# An antibody Fv against a bacterial nucleotidyltransferase domain

## The starting interface

The starting design is an antibody Fv set against a bacterial polymerase beta nucleotidyltransferase domain-containing protein. Residues are numbered sequentially along each chain, not by an antibody scheme.

Target: MKGSQAKILEKSRPQTSVLDYSREELVALLREKLAAHPDVVQAFLHGSVAGGRAGAWSDLDLIIVARTAEPFIERARAFFNILEIGIPADILVYTPDEFAAMRALTTGFWKGFRENHIQLV

Starting design: VH: EVQLVESGGGVVQPGGSLRLSCVASGFTISSSIINWVRQAPGKGLEWVAFVYIRWDYKYYAESVRGRFTISRDDSKNTVFLQMDSLRPEDTAIYYCAKDELLISDGLPKPTLAHWGQGTLVTVSS VL: QSALTQPASVSGSPGQSITISCTGTSSDIGRYYSISWYRQHPGEAPKAIIFDVSKRPSGISNRFSGSKFGNTASLTISGLQAEDEADYYCAAPKTQTRTLFGGGTKVTVL

Backbone model:
Amino acid sequence: MKGSQAKILEKSRPQTSVLDYSREELVALLREKLAAHPDVVQAFLHGSVAGGRAGAWSDLDLIIVARTAEPFIERARAFFNILEIGIPADILVYTPDEFAAMRALTTGFWKGFRENHIQLV
Amino acid sequence: EVQLVESGGGVVQPGGSLRLSCVASGFTISSSIINWVRQAPGKGLEWVAFVYIRWDYKYYAESVRGRFTISRDDSKNTVFLQMDSLRPEDTAIYYCAKDELLISDGLPKPTLAHWGQGTLVTVSS
Amino acid sequence: QSALTQPASVSGSPGQSITISCTGTSSDIGRYYSISWYRQHPGEAPKAIIFDVSKRPSGISNRFSGSKFGNTASLTISGLQAEDEADYYCAAPKTQTRTLFGGGTKVTVL
């Protein structure tokens, strides 16, 4: 598959879109951005992009597991280099202990995450 | 005590621009989360934009992305919504709302606890 | 399309209990456990009446209660009064940056 063949009419799409990349290219870009963060233990792409249901306006939905002392609300800023890709990203950051507890929950979010994600780190 | 007041609405032709203001009192915007929400005449609520002001972390609805921009003036405790390339479908009352973020089950749970009165934007020929 | 679905209208007589449903069409409610409800009287700004599924802000009557089961959240208004006539919106956060509103329910007090 080729990015130019998936292109949507310019007036109805963002300047930079998930559809401008193959799956492999996007994963490689994300891994490159995450490599700048030695405290990251795991990272995942989830949501519509991971599920193969991405549209031109789809966001990068990311879960990052990292060692951090920051309060939950403060953590995403450390990963704003990801936004340089030019695609909006919704970034959730957990410590390893928090992630272990959260991913074991039977709730719909964590059930959906367990069923459909791409591991980046 | 917590109050938000929007202003800057008006009538503008398609393709025009407006700048909305949201003046806060009773709290400091510099470490707050502010949302813009709009409501077209006779229609429901539509989320427009999010900003965590401290880090300039902004997120916009698809319908406005590339056309709307959030800025602020901390000395005046004010958030702005710059609206460019306006379309008739942008006609709405625009509200700013303060998010009282709650964290539960490791997930952020935003709650729009405080709303301004809104300011009307009309885009018509 | 993905949306939070609410009935367009619900009516009741003074003193009755009514319930407004809010159903996720894409499991959004099941993904995020926080459901908020907003009441809007004509010509006024919305006001939060329920947050985090079932909690009431200060000043909101205990006649308002909220619950969630599966992909459906419910707002119940007991002891219906004339002042309850308003539009009611549910909302669910998709993430810390995105909020999804229901289409709204007009409550009419007969």

All structures and binding effects described here are computed predictions, and none has been measured.

CDR-H2 lies along the target helix bearing Glu74, Arg77 and Phe80. CDR-H3 covers a hydrophobic surface formed by target Phe72, Ile73, Leu92, Phe109 and Trp110, while CDR-L3 meets the target's acidic Asp59 and Asp90. Heavy-chain framework residues Glu62 and Arg65 rest against target Trp57.

## The heavy-chain loops and their neighbors

The first candidate makes heavy-chain p.Asp105Phe, at a CDR-H3 residue that only grazes target Met102, Leu105 and Trp110. Predicted affinity falls sharply. No reliable pose emerges, so contacts cannot explain the loss. Despite the hydrophobic neighbors, the loop may need a small or polar residue here to hold its shape.

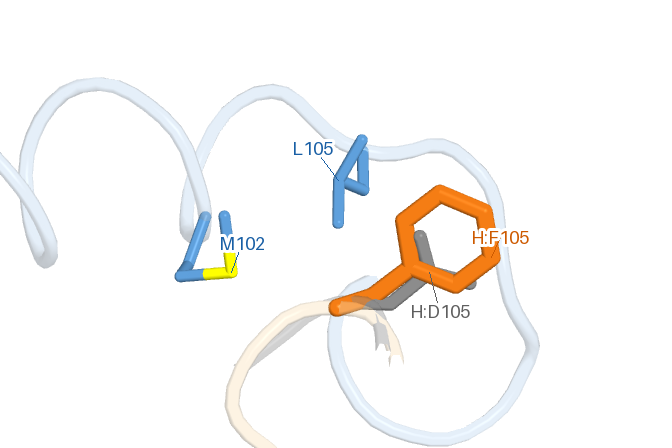
Heavy-chain p.Asp105Phe near target Met102 and Leu105, with the old side chain gray, the new one orange and target residues blue. In every panel, a dashed line is a polar contact in that particular model; some don't hold up in repeat predictions, and the text doesn't count them.

Heavy-chain p.Tyr59Arg replaces a CDR-H2 tyrosine that hydrogen-bonds to target Asp59 and packs against it and Pro88. Predicted affinity is about the same, and the tyrosine stays. The arginine lies against target Pro88 and Ala89, bonds to the Ala89 backbone and forms a salt bridge with Asp90. However, light-chain Arg98 loses its bridge to target Asp59, so the gains and losses probably cancel.

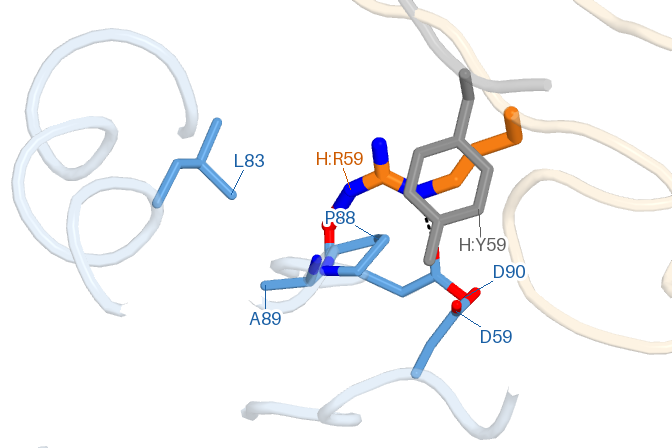
Heavy-chain p.Tyr59Arg with target Asp59, Pro88, Ala89 and Asp90.

Another candidate pairs heavy-chain p.Trp55Tyr with light-chain p.Tyr33Gln. The CDR-H2 tryptophan packs against target Glu74, Arg77 and Phe80, whereas the CDR-L1 tyrosine has no stable target contact. This candidate is expected to be a weaker binder, and the starting design stands. Its pose is uncertain. A smaller ring may cover the helix less well, but either substitution could be responsible.

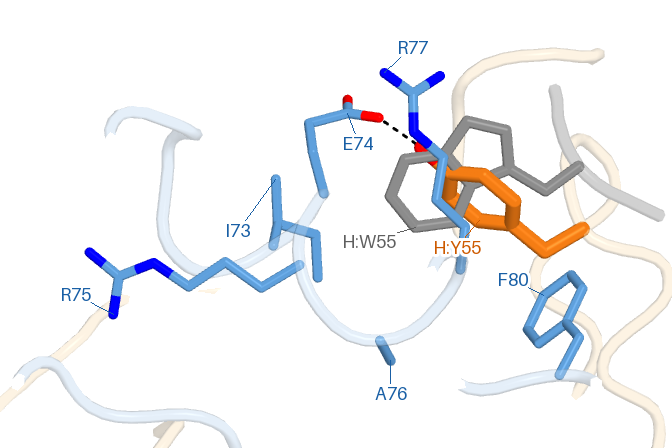
Heavy-chain p.Trp55Tyr beside the target helix, including Glu74, Arg77 and Phe80.

## Where CDR-H3 and CDR-L3 meet the target

Heavy-chain p.Pro108Phe comes with light-chain p.Thr95Gly. The CDR-H3 proline rests on target Phe72 and Leu92, and the CDR-L3 threonine packs against and hydrogen-bonds to target Asp90. The modelled interaction gets stronger, and this candidate becomes the running best.

The phenylalanine keeps the proline's partners and adds target Ile73, while the glycine hardly reaches Asp90. The pose also shifts: heavy-chain Arg54 now meets target Glu74, and heavy-chain Trp55 hydrogen-bonds to Glu74 and packs on Ala76. Fuller hydrophobic coverage or the new seating could explain the gain, which belongs to the pair.

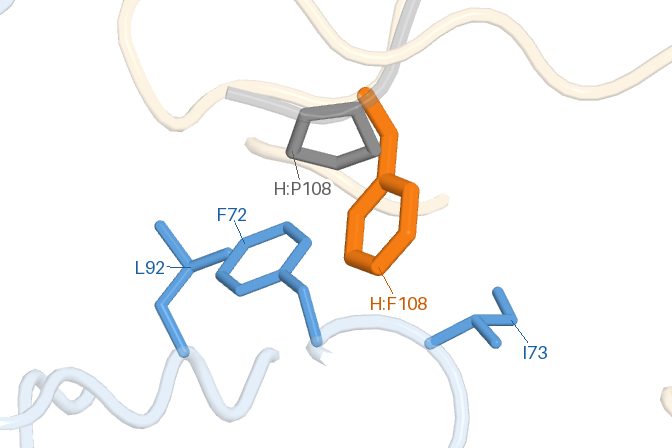
Heavy-chain p.Pro108Phe with target Phe72, Ile73 and Leu92.

Light-chain p.Gly95Phe puts a ring where the new glycine just brushes target Asp90. Predicted affinity hardly moves, so glycine is kept. The ring packs against target Asp61 and Asp90, but other contacts disappear: heavy-chain Trp55 with target Ala76, heavy-chain Glu62's hydrogen bond to target Trp57, and light-chain Gln96 packing on target Asp90. There is apparently room for bulk, though carboxylates offer a nonpolar ring little reward.

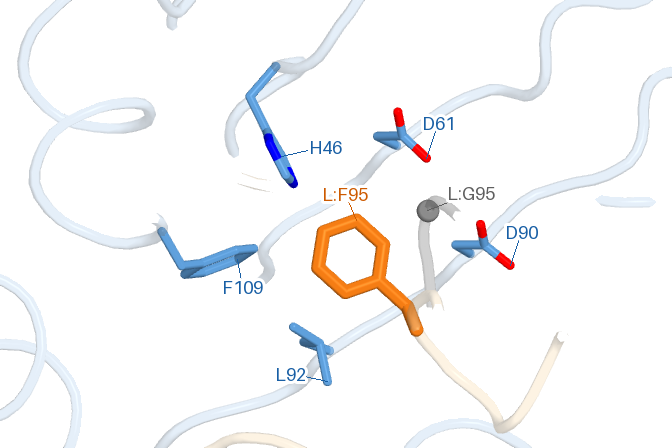
Light-chain p.Gly95Phe near target Asp61 and Asp90, with the old binder laid onto the new pose.

Heavy-chain p.Phe108Pro removes the ring from target Phe72, Ile73 and Leu92. It is combined with light-chain p.Pro93Ala, at a CDR-L3 position without a steady target partner. The modelled interaction is essentially unchanged, and neither substitution is carried forward.

The restored proline keeps target Phe72 and Leu92 but misses Ile73, and the alanine makes no lasting contact. Light-chain Lys94 gains a salt bridge to target Asp61, while heavy-chain Trp55 and Asp105 and light-chain Gln96 lose contacts. The ring therefore looks dispensable in this setting, although the alanine may compensate for its removal.

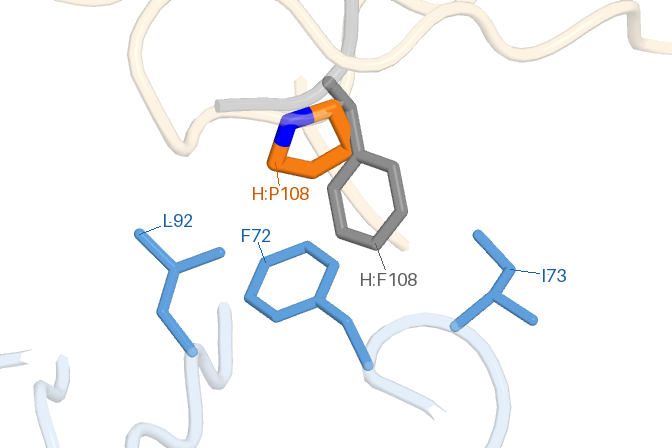
Heavy-chain p.Phe108Pro with target Phe72, Ile73 and Leu92.

Light-chain p.Thr99Val swaps a hydroxyl for a methyl group at a CDR-L3 residue with no stable target contact. Predicted affinity rises, and the valine joins the running best. It has no steady target partner either, so any benefit is presumably indirect, perhaps through better packing within the Fv.

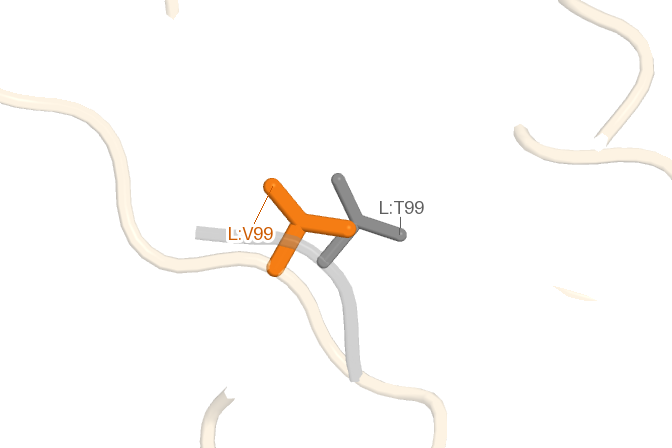
Light-chain p.Thr99Val, with no target residue close enough to be drawn.

Heavy-chain p.Leu107Tyr alters the CDR-H3 leucine that nestles against target Phe109 and Trp110. The result is expected to be a far weaker binder, and leucine is retained. No dependable pose is available to show why. Plausibly, the longer, rigid, hydroxyl-tipped side chain cannot fit where a branched aliphatic one does.

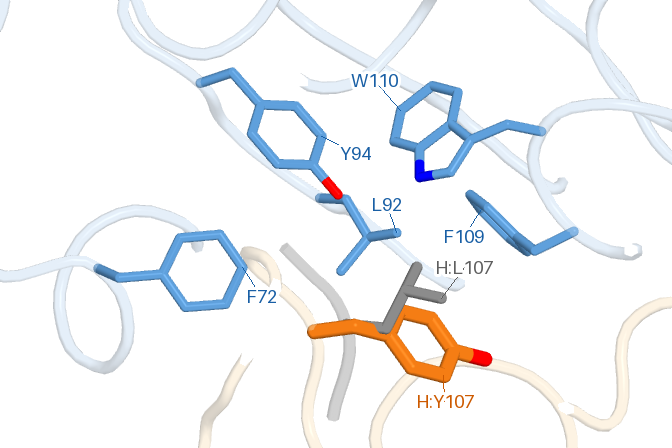
Heavy-chain p.Leu107Tyr among target Phe72, Leu92, Tyr94, Phe109 and Trp110.

## The helix face and the periphery

Heavy-chain p.Tyr52Phe removes a hydroxyl in CDR-H2. This tyrosine hydrogen-bonds to target Glu74 in the starting design, but in the running best it only skims Ile73 and Glu74. Predicted affinity is higher, and the substitution is adopted.

The phenylalanine packs on target Ile73. Heavy-chain Trp55 leaves target Glu74 and hydrogen-bonds to the Ile73 backbone, and the heavy-chain Arg54 backbone bonds to target Arg77. Shedding an underused hydroxyl probably lets the loop settle against the helix.

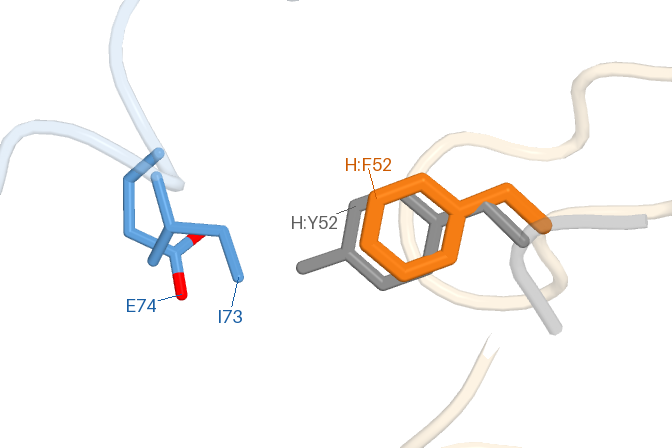
Heavy-chain p.Tyr52Phe with target Ile73 and Glu74.

Heavy-chain p.Asp99Glu lengthens an acidic side chain at the base of CDR-H3 that has no steady contact with the target. The modelled interaction strengthens, making this the running best. The contacts do not explain it: glutamate gains no target partner, heavy-chain Glu62 loses its hydrogen bond to target Trp57, and light-chain Gln96 stops packing on target Asp90. Better support of the loop is one possibility.

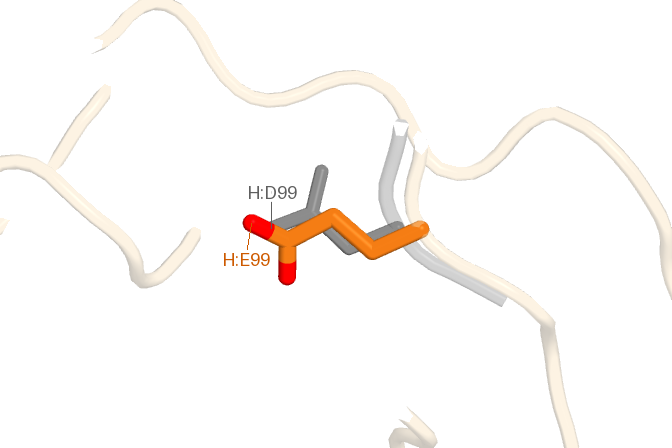
Heavy-chain p.Asp99Glu, with no target residue near enough to be shown.

In CDR-L1, light-chain p.Ser27Arg replaces a serine that lightly touches target Arg53. Predicted affinity stays level, and the serine remains. The arginine finds no stable partner, although heavy-chain Glu62 regains its bond to target Trp57. At this edge, the long side chain can probably point into solvent, away from the like charge.

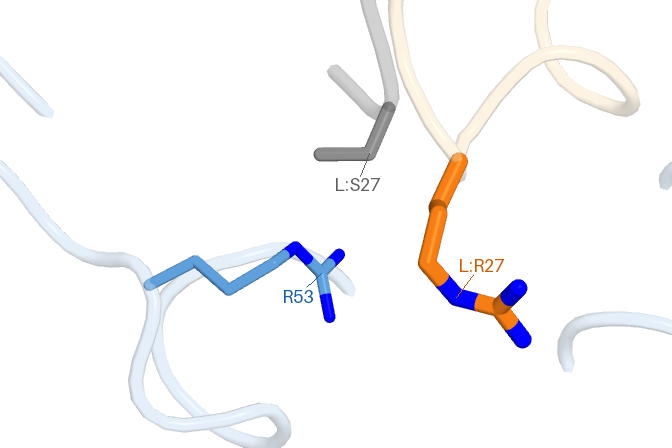
Light-chain p.Ser27Arg near target Arg53.

Heavy-chain p.Arg54Val is tried with light-chain p.Tyr33His. The arginine packs on target Ile73 and Glu74, forms a salt bridge with Glu74 and bonds through its backbone to Arg77. The tyrosine by now rests on target Phe109. Predicted affinity is much lower, and the pair is dropped. The pose is unreliable and the effects cannot be separated, but valine cannot form the salt bridge, and histidine offers a smaller, more polar ring.

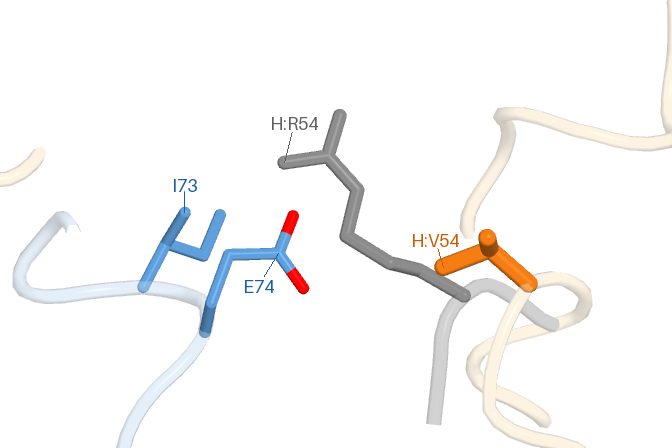
Heavy-chain p.Arg54Val with target Ile73 and Glu74, the variant laid onto the earlier design's pose.

## The light-chain loops

Light-chain p.Arg31Lys changes a CDR-L1 residue with no lasting target contact, and the accompanying light-chain p.Gly95Asn replaces the glycine that grazes target Asp90. The modelled interaction gets weaker, leaving the running best as it is.

The lysine makes no steady contact. The asparagine hydrogen-bonds to target Asp59 and packs on Asp90, while light-chain Arg98 loses its salt bridges to both. A neutral amide may be displacing a more valuable charged partner, though the lysine could also contribute.

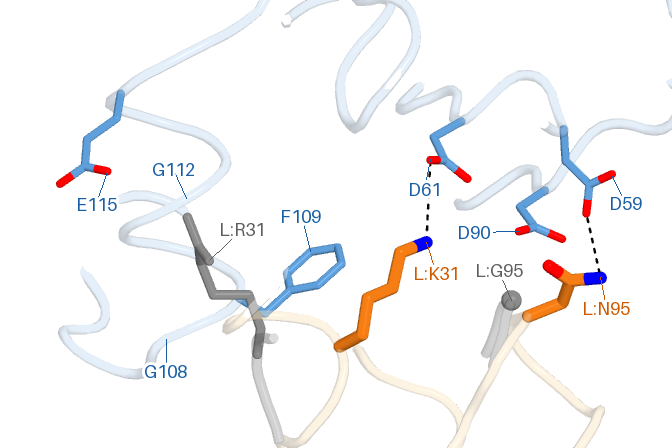
Light-chain p.Arg31Lys and p.Gly95Asn, with target residues including Asp59, Asp90 and Phe109.

Light-chain p.Val99Ser revisits the CDR-L3 valine, which has no stable target partner. Predicted affinity falls, so valine stays. Serine also stays clear of the target, although light-chain Gln96 regains its packing on target Asp90. Since valine outperforms both threonine and serine, a nonpolar side chain probably supports this loop better than one bearing a hydroxyl.

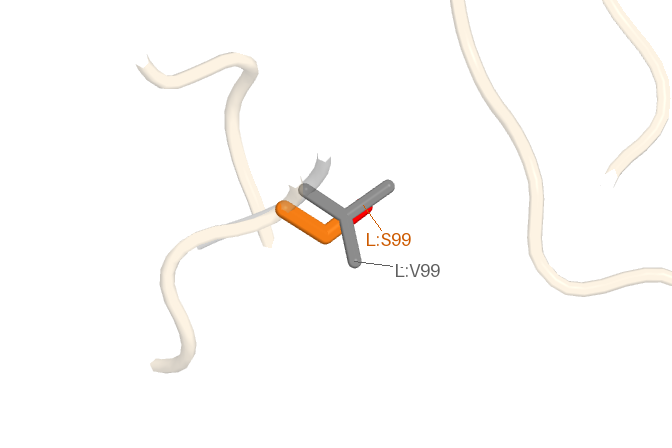
Light-chain p.Val99Ser, with no target residue within drawing distance.

## The complete complex

The best design overall carries heavy-chain p.Tyr52Phe, p.Asp99Glu and p.Pro108Phe, plus light-chain p.Thr95Gly and p.Thr99Val. It is expected to be a much stronger binder than the starting design, and its interface is modelled with confidence.

Final design: VH: EVQLVESGGGVVQPGGSLRLSCVASGFTISSSIINWVRQAPGKGLEWVAFVFIRWDYKYYAESVRGRFTISRDDSKNTVFLQMDSLRPEDTAIYYCAKEELLISDGLFKPTLAHWGQGTLVTVSS VL: QSALTQPASVSGSPGQSITISCTGTSSDIGRYYSISWYRQHPGEAPKAIIFDVSKRPSGISNRFSGSKFGNTASLTISGLQAEDEADYYCAAPKGQTRVLFGGGTKVTVL

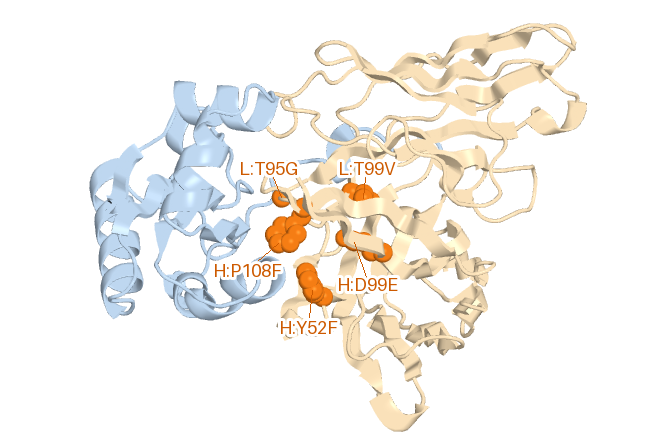
The final complex, with the target pale blue, the binder pale orange and side chains that differ from the start as orange spheres.

## What this target wants

The predictions favor nonpolar coverage of the target's hydrophobic surface, with heavy-chain Leu107 on Phe109 and Trp110, and heavy-chain Ile103 and Phe108 on Phe72 and Ile73. Proline can also serve at heavy-chain 108, at least alongside light-chain Ala93. Along the target helix, they favor heavy-chain Phe52 on Ile73 and retaining heavy-chain Arg54 at Glu74 and Trp55 on Ala76 and Phe80. The evidence for these last two, as for light-chain Tyr33 on target Phe109, comes from paired substitutions.

Target Asp59 and Asp90 appear to want a positive partner, which light-chain Arg98 supplies. Away from direct contact, valine is favored at light-chain 99 and glutamate at heavy-chain 99.

The predictions argue against phenylalanine at heavy-chain 105, tyrosine at heavy-chain 107 and a hydroxyl at light-chain 99. They also disfavor adding polar contacts near the acidic patch at the cost of its existing salt bridges.